# Exploring an antibody Fv against a Bacillales IDEAL domain-containing protein

The surface covered by this antibody Fv was mostly helical and rich in charge, with glutamates and arginines surrounding a patch of aliphatic and aromatic side chains. It belonged to an IDEAL domain-containing protein from Bacillales Family X. Incertae Sedis. All structures and binding effects described here were computed, and none was measured experimentally.

Target sequence: MTNPLYGVMAELVLEEAIRQYHIRRLREEIDAALAAHDRGRFMELAAELARLTEPDGERSNRGA

Starting design: VH: EVKLVESGGGLVQPGGSLKLSCAASGITVDSLWMSWVRQTPEKRLEWVAYIRRGGSYTYYPDTVKGRFTISRDNAKNSLYLQMSSLRSEDTAMYYCARSIPLSSGQLLMDVWGAGTTVTVSS VL: DIQMTQSPSSLSASLGGKVTITCKASQDLFGFLAWYQHKPGKGPRLLIQYSYALQPDIPSRFTGSGSGRDYSFSISNLEPEDIAIYYCLQYRKGNTFGGGTQLEIK

Predicted structure:
């Protein structure tokens, strides 16, 4: 019988790994915008990154 | 291995009601964001509800709001979709899906069941 | 709300060939776009996340690209098992699927 606590931990680790992947991708896009001196793109990407890195709790109710 | 199995579909008359079930294994549904998505006869995919982990926060598009209710039973490790006031346009294959919340309102659905068919026929 | 326009609605191509499907969003997606494959009798299968990142066990002949509002999905070296309906999904704000593309192999 599966231990429910370990299952919950595994899902939270997977979820965080996927979120961190998207954060890493956005940071790479930000670096590219900086290298290209594209201020507008940089500011838009930074705003998107901030959404993924803000404290969320039940992760945030802002999308509700 | 995460596995999702939908059931409870069938033929129902307009104005009728139907409750769909999604039995989960390999995960605890209380710890997940879960969604219902449907595929219409025209082969369009439409989300119809999601529920946040641990709580009772639910979200619906206007097309089903007030008629559909997503819920879960943690003791049975199952997700439900209660449908009422059914219309012919609700005819579809209904899928449950595990949803990965990247932030509030940003969901990536990565594991889906095989679906259950709902036919609303006059 | 973000609208998604997927083109074409259907395709017919030869074995070993290449097809390209496009999705256009009403707003910038910042790469928050996924591609799904859906075969009868099965649930949709996630192929690509973040516009270009292949899921494990998905062959490299499936590719995704694009940025901003314009995204593309291609299958090269077409095989009979690629017959399916393909969908894009925006997941920047809520969830909106493209209209789907039925792929047939002649």
């Amino acid at each position: 019988m599966t231990n429910p606590l370990y299952g919950v931990m595994a899902e939270l680790v997977l979820e965080e790994a996927i979120r961190q992947y998207h954060i890493r991708r956005l940071r790479e896009e930000i670096d590219a915008a900086l290298a290209a001196h594209d201020r507008g793109r940089f500011m838009e990407l930074a705003a998107e990154l901030a959404r993924l890195t803000e404290p969320d709790g039940e992760r945030s109710n802002r999308g509700a | 291995e995460v596995k999702l199995v939908e059931s409870g579909g069938g033929l129902v008359q307009p104005g009728g009601s139907l409750k769909l079930s999604c039995a989960a294994s390999g995960i605890t549904v209380d710890s997940l964001w879960m969604s219902w998505v449907r595929q219409t006869p025209e082969k369009r995919l439409e989300w119809v509800a999601y529920i946040r982990r641990g709580g009772s926060y639910t979200y619906y598009p206007d097309t089903v709001k007030g008629r559909f209710t997503i819920s879960r039973d943690n003791a049975k490790n199952s997700l439900y979709l209660q449908m009422s006031s059914l219309r012919s346009e609700d005819t579809a294959m209904y899928y449950c899906a595990r949803s990965i919340p990247l932030s509030s309102g940003q969901l990536l659905m990565d594991v889906w069941g095989a679906g259950t068919t709902v036919t609303v026929s006059s | 709300d973000i609208q998604m326009t997927q083109s074409p609605s259907s395709l017919s191509a030869s074995l070993g060939g290449k097809v390209t499907i496009t999705c256009k969003a009403s707003q910038d997606l910042f790469g928050f776009l996924a591609w799904y494959q859906h075969k009868p009798g099965k649930g949709p299968r996630l192929l690509i996340q973040y516009s270009y990142a292949l899921q494990p066990d998905i062959p490299s002949r499936f590719t995704g690209s694009g940025s901003g509002r314009d995204y593309s999905f291609s299958i090269s070296n077409l095989e009979p098992e690629d017959i399916a309906i393909y969908y894009c999904l925006q997941y920047r704000k809520g969830n909106t699927f493209g209209g789907g593309t039925q792929l047939e192999i002649k």

HC and LC mark the binder's heavy and light chains, each numbered sequentially along the sequence shown.

At the start, HC R98 and HC R53 formed salt bridges with target E11 and E15, respectively, while CDR-H3 lay against target E15, I18, R19 and H22. LC aromatic rings gathered around target H22, and LC D28 and LC R92 paired with target R41 and E48.

## Round 1: HC R53Y, HC I100L and HC P101V

These substitutions were predicted to be deleterious. HC R53 had formed a salt bridge with target E15, which HC I100 and HC P101 also touched. The variant could not be placed reliably, so losing the charge pair was only a plausible cause.

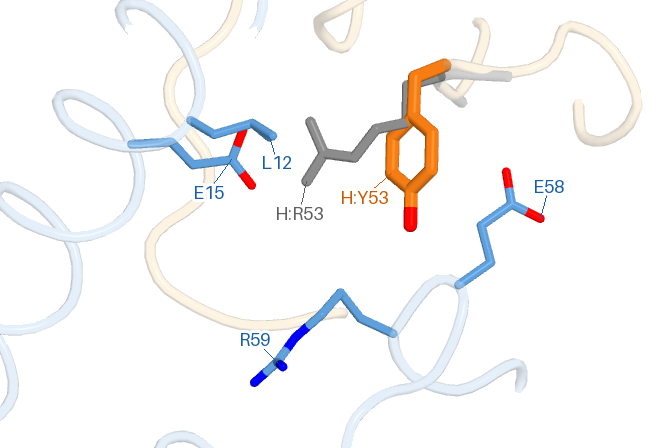
HC R53Y is overlaid on the earlier pose, with the old side chain gray, the new one orange, and target L12, E15, E58 and R59 blue. These views use one predicted model apiece and draw its polar contacts as dashes; the text follows the consensus of the predictions, so the two can differ.

## Round 2: HC Y59L and LC R92H

Predicted binding was greatly reduced. HC Y59 in CDR-H2 had no consistent target contact, whereas LC R92 in CDR-L3 had paired with target E48. A mostly uncharged histidine would probably sacrifice that salt bridge, but no dependable pose emerged to check this.

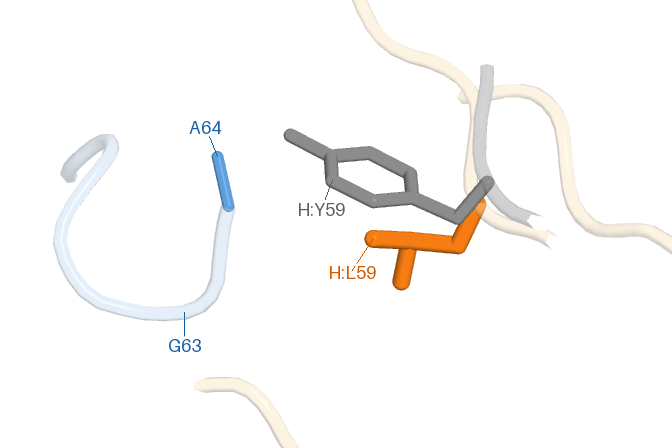
HC Y59L is overlaid on the earlier pose near target G63 and A64.

## Round 3: HC L32Y and LC G94L

This pair reduced predicted binding. HC L32 in CDR-H1 had rested against target E11, and LC G94 had made no steady contact. Either larger side chain might have crowded its loop, although the variant's placement was too uncertain to tell.

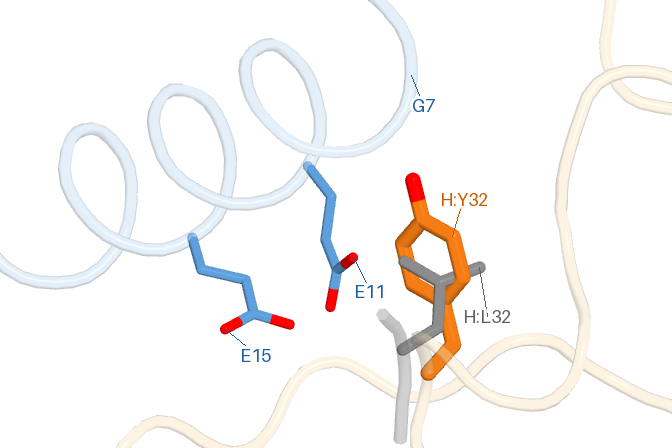
HC L32Y is shown with target G7, E11 and E15.

## Round 4: LC Q49L and LC Y91G

The combination was predicted to be strongly deleterious. The framework residue LC Q49 had only grazed target I18 and H22, but LC Y91 had both packed against and hydrogen-bonded to target H22. Glycine offers neither ring nor hydroxyl, which may explain why no reliable pose was found.

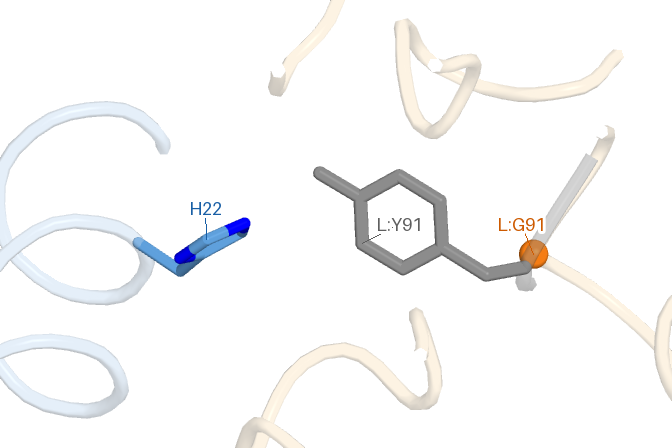
LC Y91G is overlaid on the earlier pose beside target H22.

## Round 5: HC P101Y and HC S103A

Predicted binding was improved, and both CDR-H3 substitutions entered the running best. Where proline had simply leaned on target E15, HC Y101 made a backbone hydrogen bond to it, hydrogen-bonded to target D56, and packed against target D56 and E58. HC A103 exchanged serine's faint contact with target R51 for packing on target L52, and HC L32 gained contact with target E15.

Tyrosine's reach and hydroxyl seemed to suit the acidic patch, as alanine's methyl suited the leucine, but their contributions were not separated.

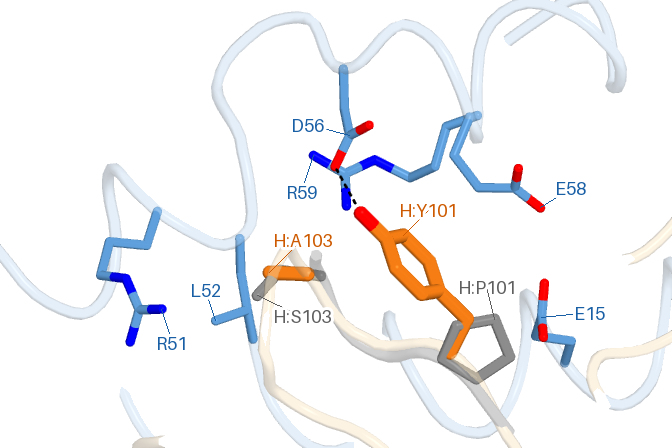
HC P101Y and HC S103A are shown with target E15, R51, L52, D56, E58 and R59.

## Round 6: HC R52N, HC R98K and LC D28F

Together these sharply reduced predicted binding. The original residues had formed salt bridges with target E58, E11 and R41, respectively. Removing two charges and shortening the side chain carrying a third may have disrupted too much pairing at once. The new contacts could not be established.

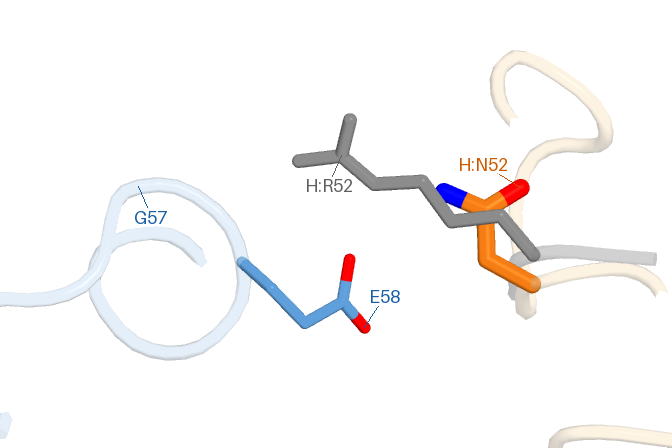
HC R52N is overlaid on the earlier pose near target G57 and E58.

## Round 7: HC S31Y, HC Y101S and LC F30G

The predicted effect was strongly deleterious. HC S31 had touched target E11, HC Y101 had engaged target E15, D56 and E58, and LC F30 had lain across target R41, E44 and E48. Rings can pack along the carbon stems of charged residues, so losing two was plausibly costly, though no trustworthy pose remained.

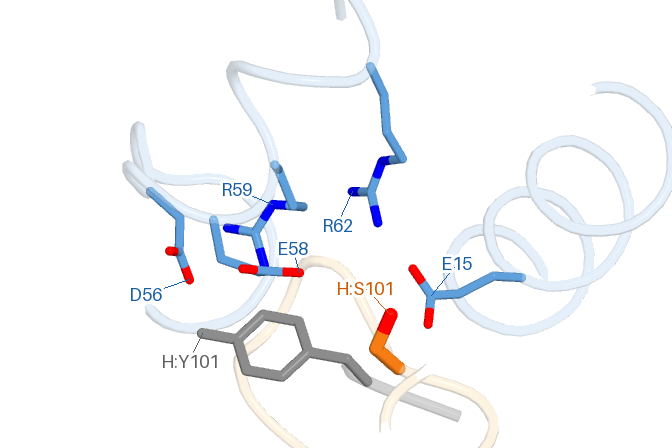
HC Y101S is overlaid on the earlier pose with target E15, D56, E58, R59 and R62.

## Round 8: HC I100L

This single substitution reduced predicted binding. Leucine touched target E15 and I18 just as isoleucine had, so the contacts did not explain the difference. Isoleucine's branching near the backbone may have fitted CDR-H3 better.

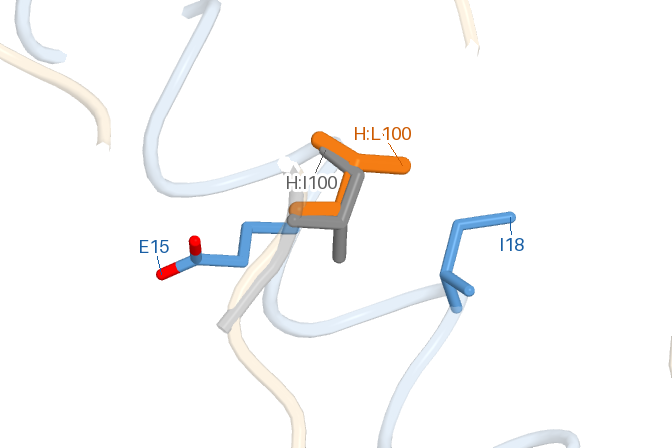
HC I100L is shown against target E15 and I18.

## Round 9: HC R98Y

Tyrosine here was predicted to be deleterious. The salt bridge from CDR-H3 to target E11 gave way to a hydrogen bond and packing, and the pose shifted. HC I27 lost contact with target E11, as did HC L32 with target E15, while acidic HC D110 came close to target E11. New packing of LC Q49 on target I18 and LC Y50 on target Y21 apparently could not offset the poorer charge match.

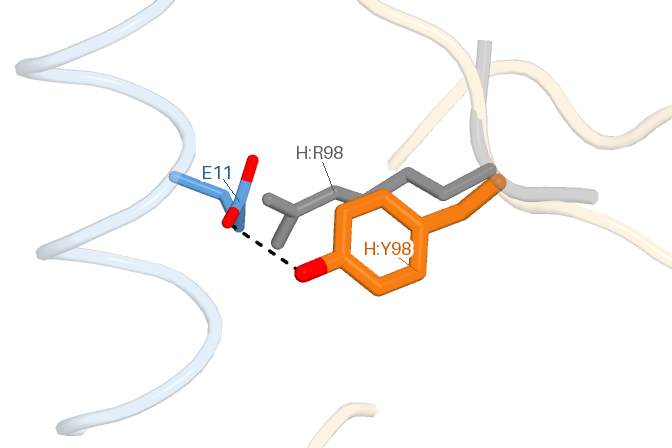
HC R98Y is shown beside target E11, with the old binder overlaid on the new pose.

## Round 10: HC R52N, HC Y57T and LC K93N

This set was predicted to be beneficial and was carried into the running best. In CDR-H2, HC N52 replaced the salt bridge to target E58 with a hydrogen bond while keeping its packing, and HC R53 gained a hydrogen bond to that glutamate's backbone. HC T57, like the tyrosine before it, made no steady contact, and LC N93 newly brushed target R51.

The smaller asparagine may have let its neighbor settle against the target loop, though no substitution was isolated. Its presence here also suggested that HC R52N alone did not account for round 6.

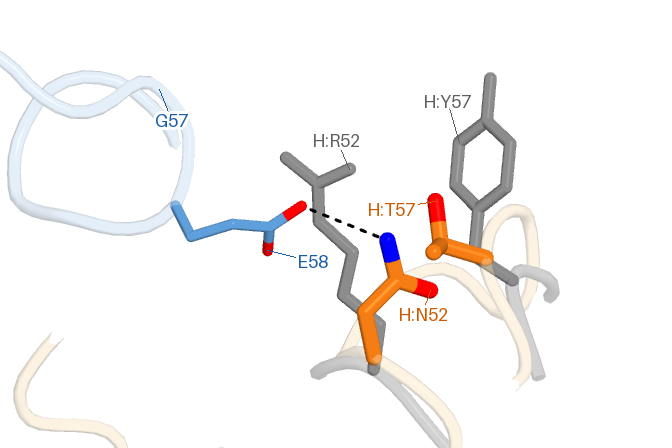
HC R52N and HC Y57T are shown with target G57 and E58.

## Round 11: HC R98H, LC D28G and LC Y91S

Predicted binding was severely reduced. HC R98 and LC D28 had supplied salt bridges to target E11 and R41, and LC Y91 had held target H22. Smaller, largely neutral replacements probably weakened all these sites, but the complex could not be modelled with confidence.

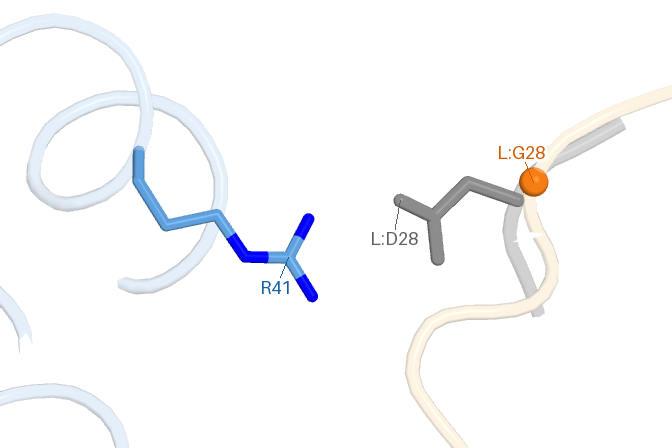
LC D28G is overlaid on the earlier pose beside target R41.

## Round 12: HC I100V

The change to valine reduced predicted binding. Packing against target E15 and I18 persisted, but HC L32 lost contact with target E15. Valine keeps isoleucine's branching and leucine keeps its size, so this result and round 8 suggested that both features mattered.

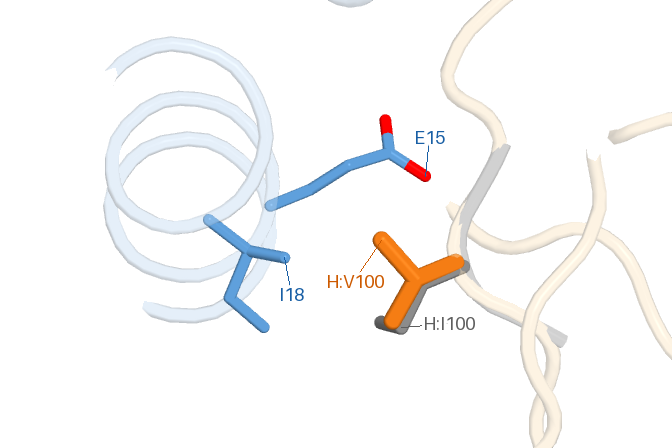
HC I100V is shown against target E15 and I18.

## Round 13: HC W33Y

This CDR-H1 substitution was predicted to be deleterious. Tryptophan had rested on target E58, whereas tyrosine lay against target E15. HC L32 lost its own contact with target E15, and HC R53 lost its hydrogen bond to the target E58 backbone. The larger ring may have helped organize these neighbors.

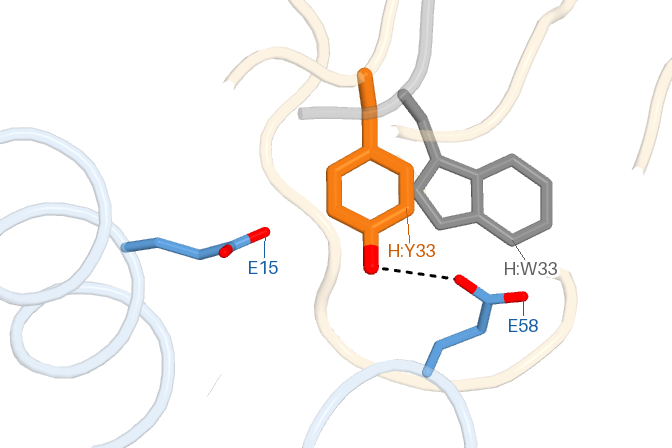
HC W33Y is shown with target E15 and E58.

## Round 14: HC R53W and LC D28P

With this pair, predicted binding was greatly reduced. HC R53 had engaged target E15 and the target E58 backbone, while LC D28 had paired with target R41. No reliable pose emerged, but neither replacement can form a salt bridge, making lost charge pairing a likely contributor.

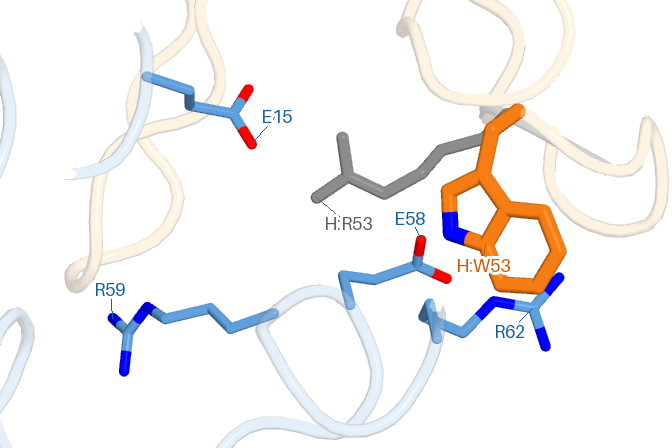
HC R53W is overlaid on the earlier pose with target E15, E58, R59 and R62.

## Round 15: HC S31I and HC I100L

Predicted binding was essentially unchanged, and the running best was retained. HC I31 packed against target V8, where serine had touched target E11. HC L100 kept the contacts with target E15 and I18, while HC L32 lost target E15. The new hydrophobic contact may have offset the leucine penalty of round 8, although the background had since changed.

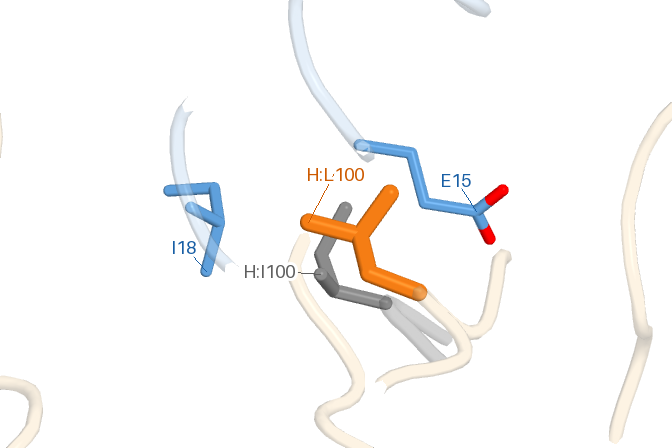
HC I100L is shown beside target E15 and I18.

## Round 16: HC W33Y, HC S104P and HC Q106M

These substitutions were predicted to be neutral and were not kept. This time HC Y33 preserved packing on target E58 and added a hydrogen bond. HC P104 retained the backbone hydrogen bond to target R51, and HC M106 extended glutamine's packing on target R51 to include L52. LC F30 gained target L45 and LC Y50 gained target Y21, but LC F32 lost target L52. Gains and losses apparently balanced, and tyrosine's behavior seemed to depend on its surroundings.

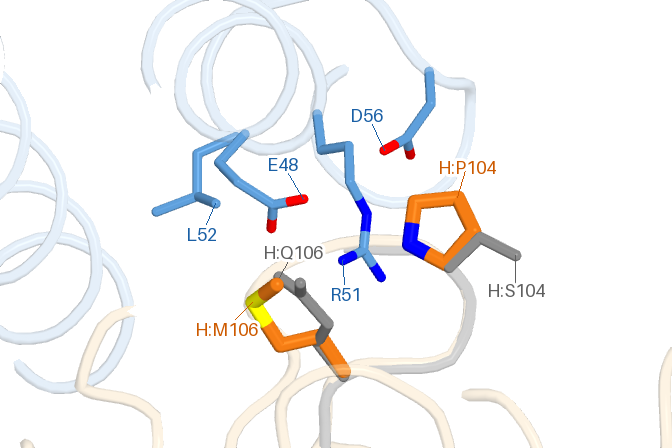
HC Q106M and HC S104P are shown with target E48, R51, L52 and D56.

## Round 17: LC Y52S

Serine improved predicted binding and joined the running best. This CDR-L2 position kept its hydrogen bond to target R25 but gave up the ring's packing, while HC S31 gained contact with target L12. A compact hydroxyl appeared sufficient, perhaps allowing the Fv to sit more comfortably.

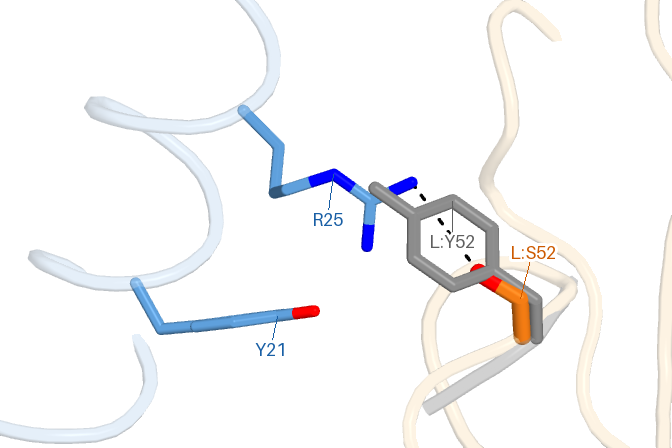
LC Y52S is shown with target Y21 and R25.

## Round 18: HC R53K and LC Y50D

The pair was predicted to be strongly deleterious. HC R53 had paired with target E15 and hydrogen-bonded to the backbone of target E58 and N61, a network that lysine might not sustain. LC Y50 had packed against target H22 and R25 and hydrogen-bonded to target E29, which aspartate could repel. Without a dependable pose, both explanations remained tentative.

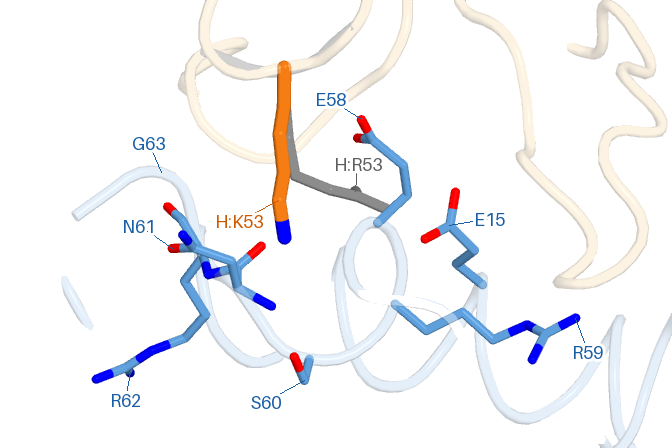
HC R53K is overlaid on the earlier pose with target E15 and E58 through G63.

## The resulting design and what the target favored

The overall best design came from round 17: VH: EVKLVESGGGLVQPGGSLKLSCAASGITVDSLWMSWVRQTPEKRLEWVAYINRGGSTTYYPDTVKGRFTISRDNAKNSLYLQMSSLRSEDTAMYYCARSIYLASGQLLMDVWGAGTTVTVSS VL: DIQMTQSPSSLSASLGGKVTITCKASQDLFGFLAWYQHKPGKGPRLLIQYSSALQPDIPSRFTGSGSGRDYSFSISNLEPEDIAIYYCLQYRNGNTFGGGTQLEIK

It carried HC R52N, HC Y57T, HC P101Y, HC S103A, LC Y52S and LC K93N. Predicted binding was greatly improved over the start, with moderate confidence in the modelled interface.

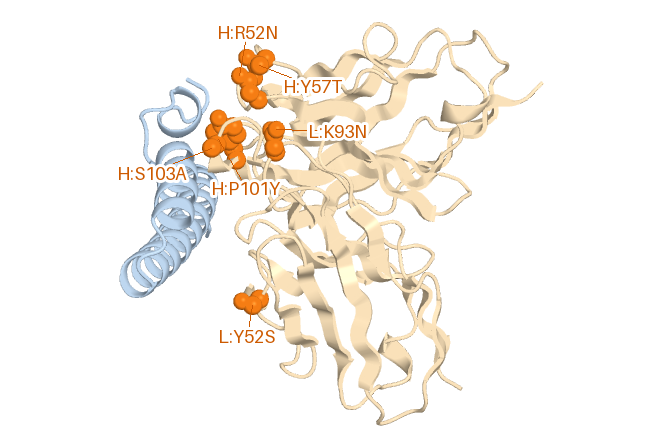
The final complex is shown with the target pale blue, the binder pale orange, and side chains that differ from the start as orange spheres.

The predictions favored complementary charges: HC R53 facing target E15, LC D28 facing target R41, and LC R92 facing target E48, although these were only tested in combinations. Arginine was also preferred at HC 98, even though its earlier salt bridge with target E11 was not among the final contacts.

For packing, they favored isoleucine at HC 100 against target E15 and I18, and designs that kept the rings of LC F30, LC Y50 and LC Y91. Around target D56 and E58, the preferred combination was HC W33, HC N52 and HC Y101, joining broad rings with neutral hydrogen bonding. Small residues served at LC 52 and, alongside HC Y101, at HC 103.

The predictions argued against replacing contacting rings with glycine or serine as a general tactic, LC Y52S being the exception, and against removing several salt bridges together. Even conservative substitutions at HC 33 and HC 100 reduced predicted binding when made alone.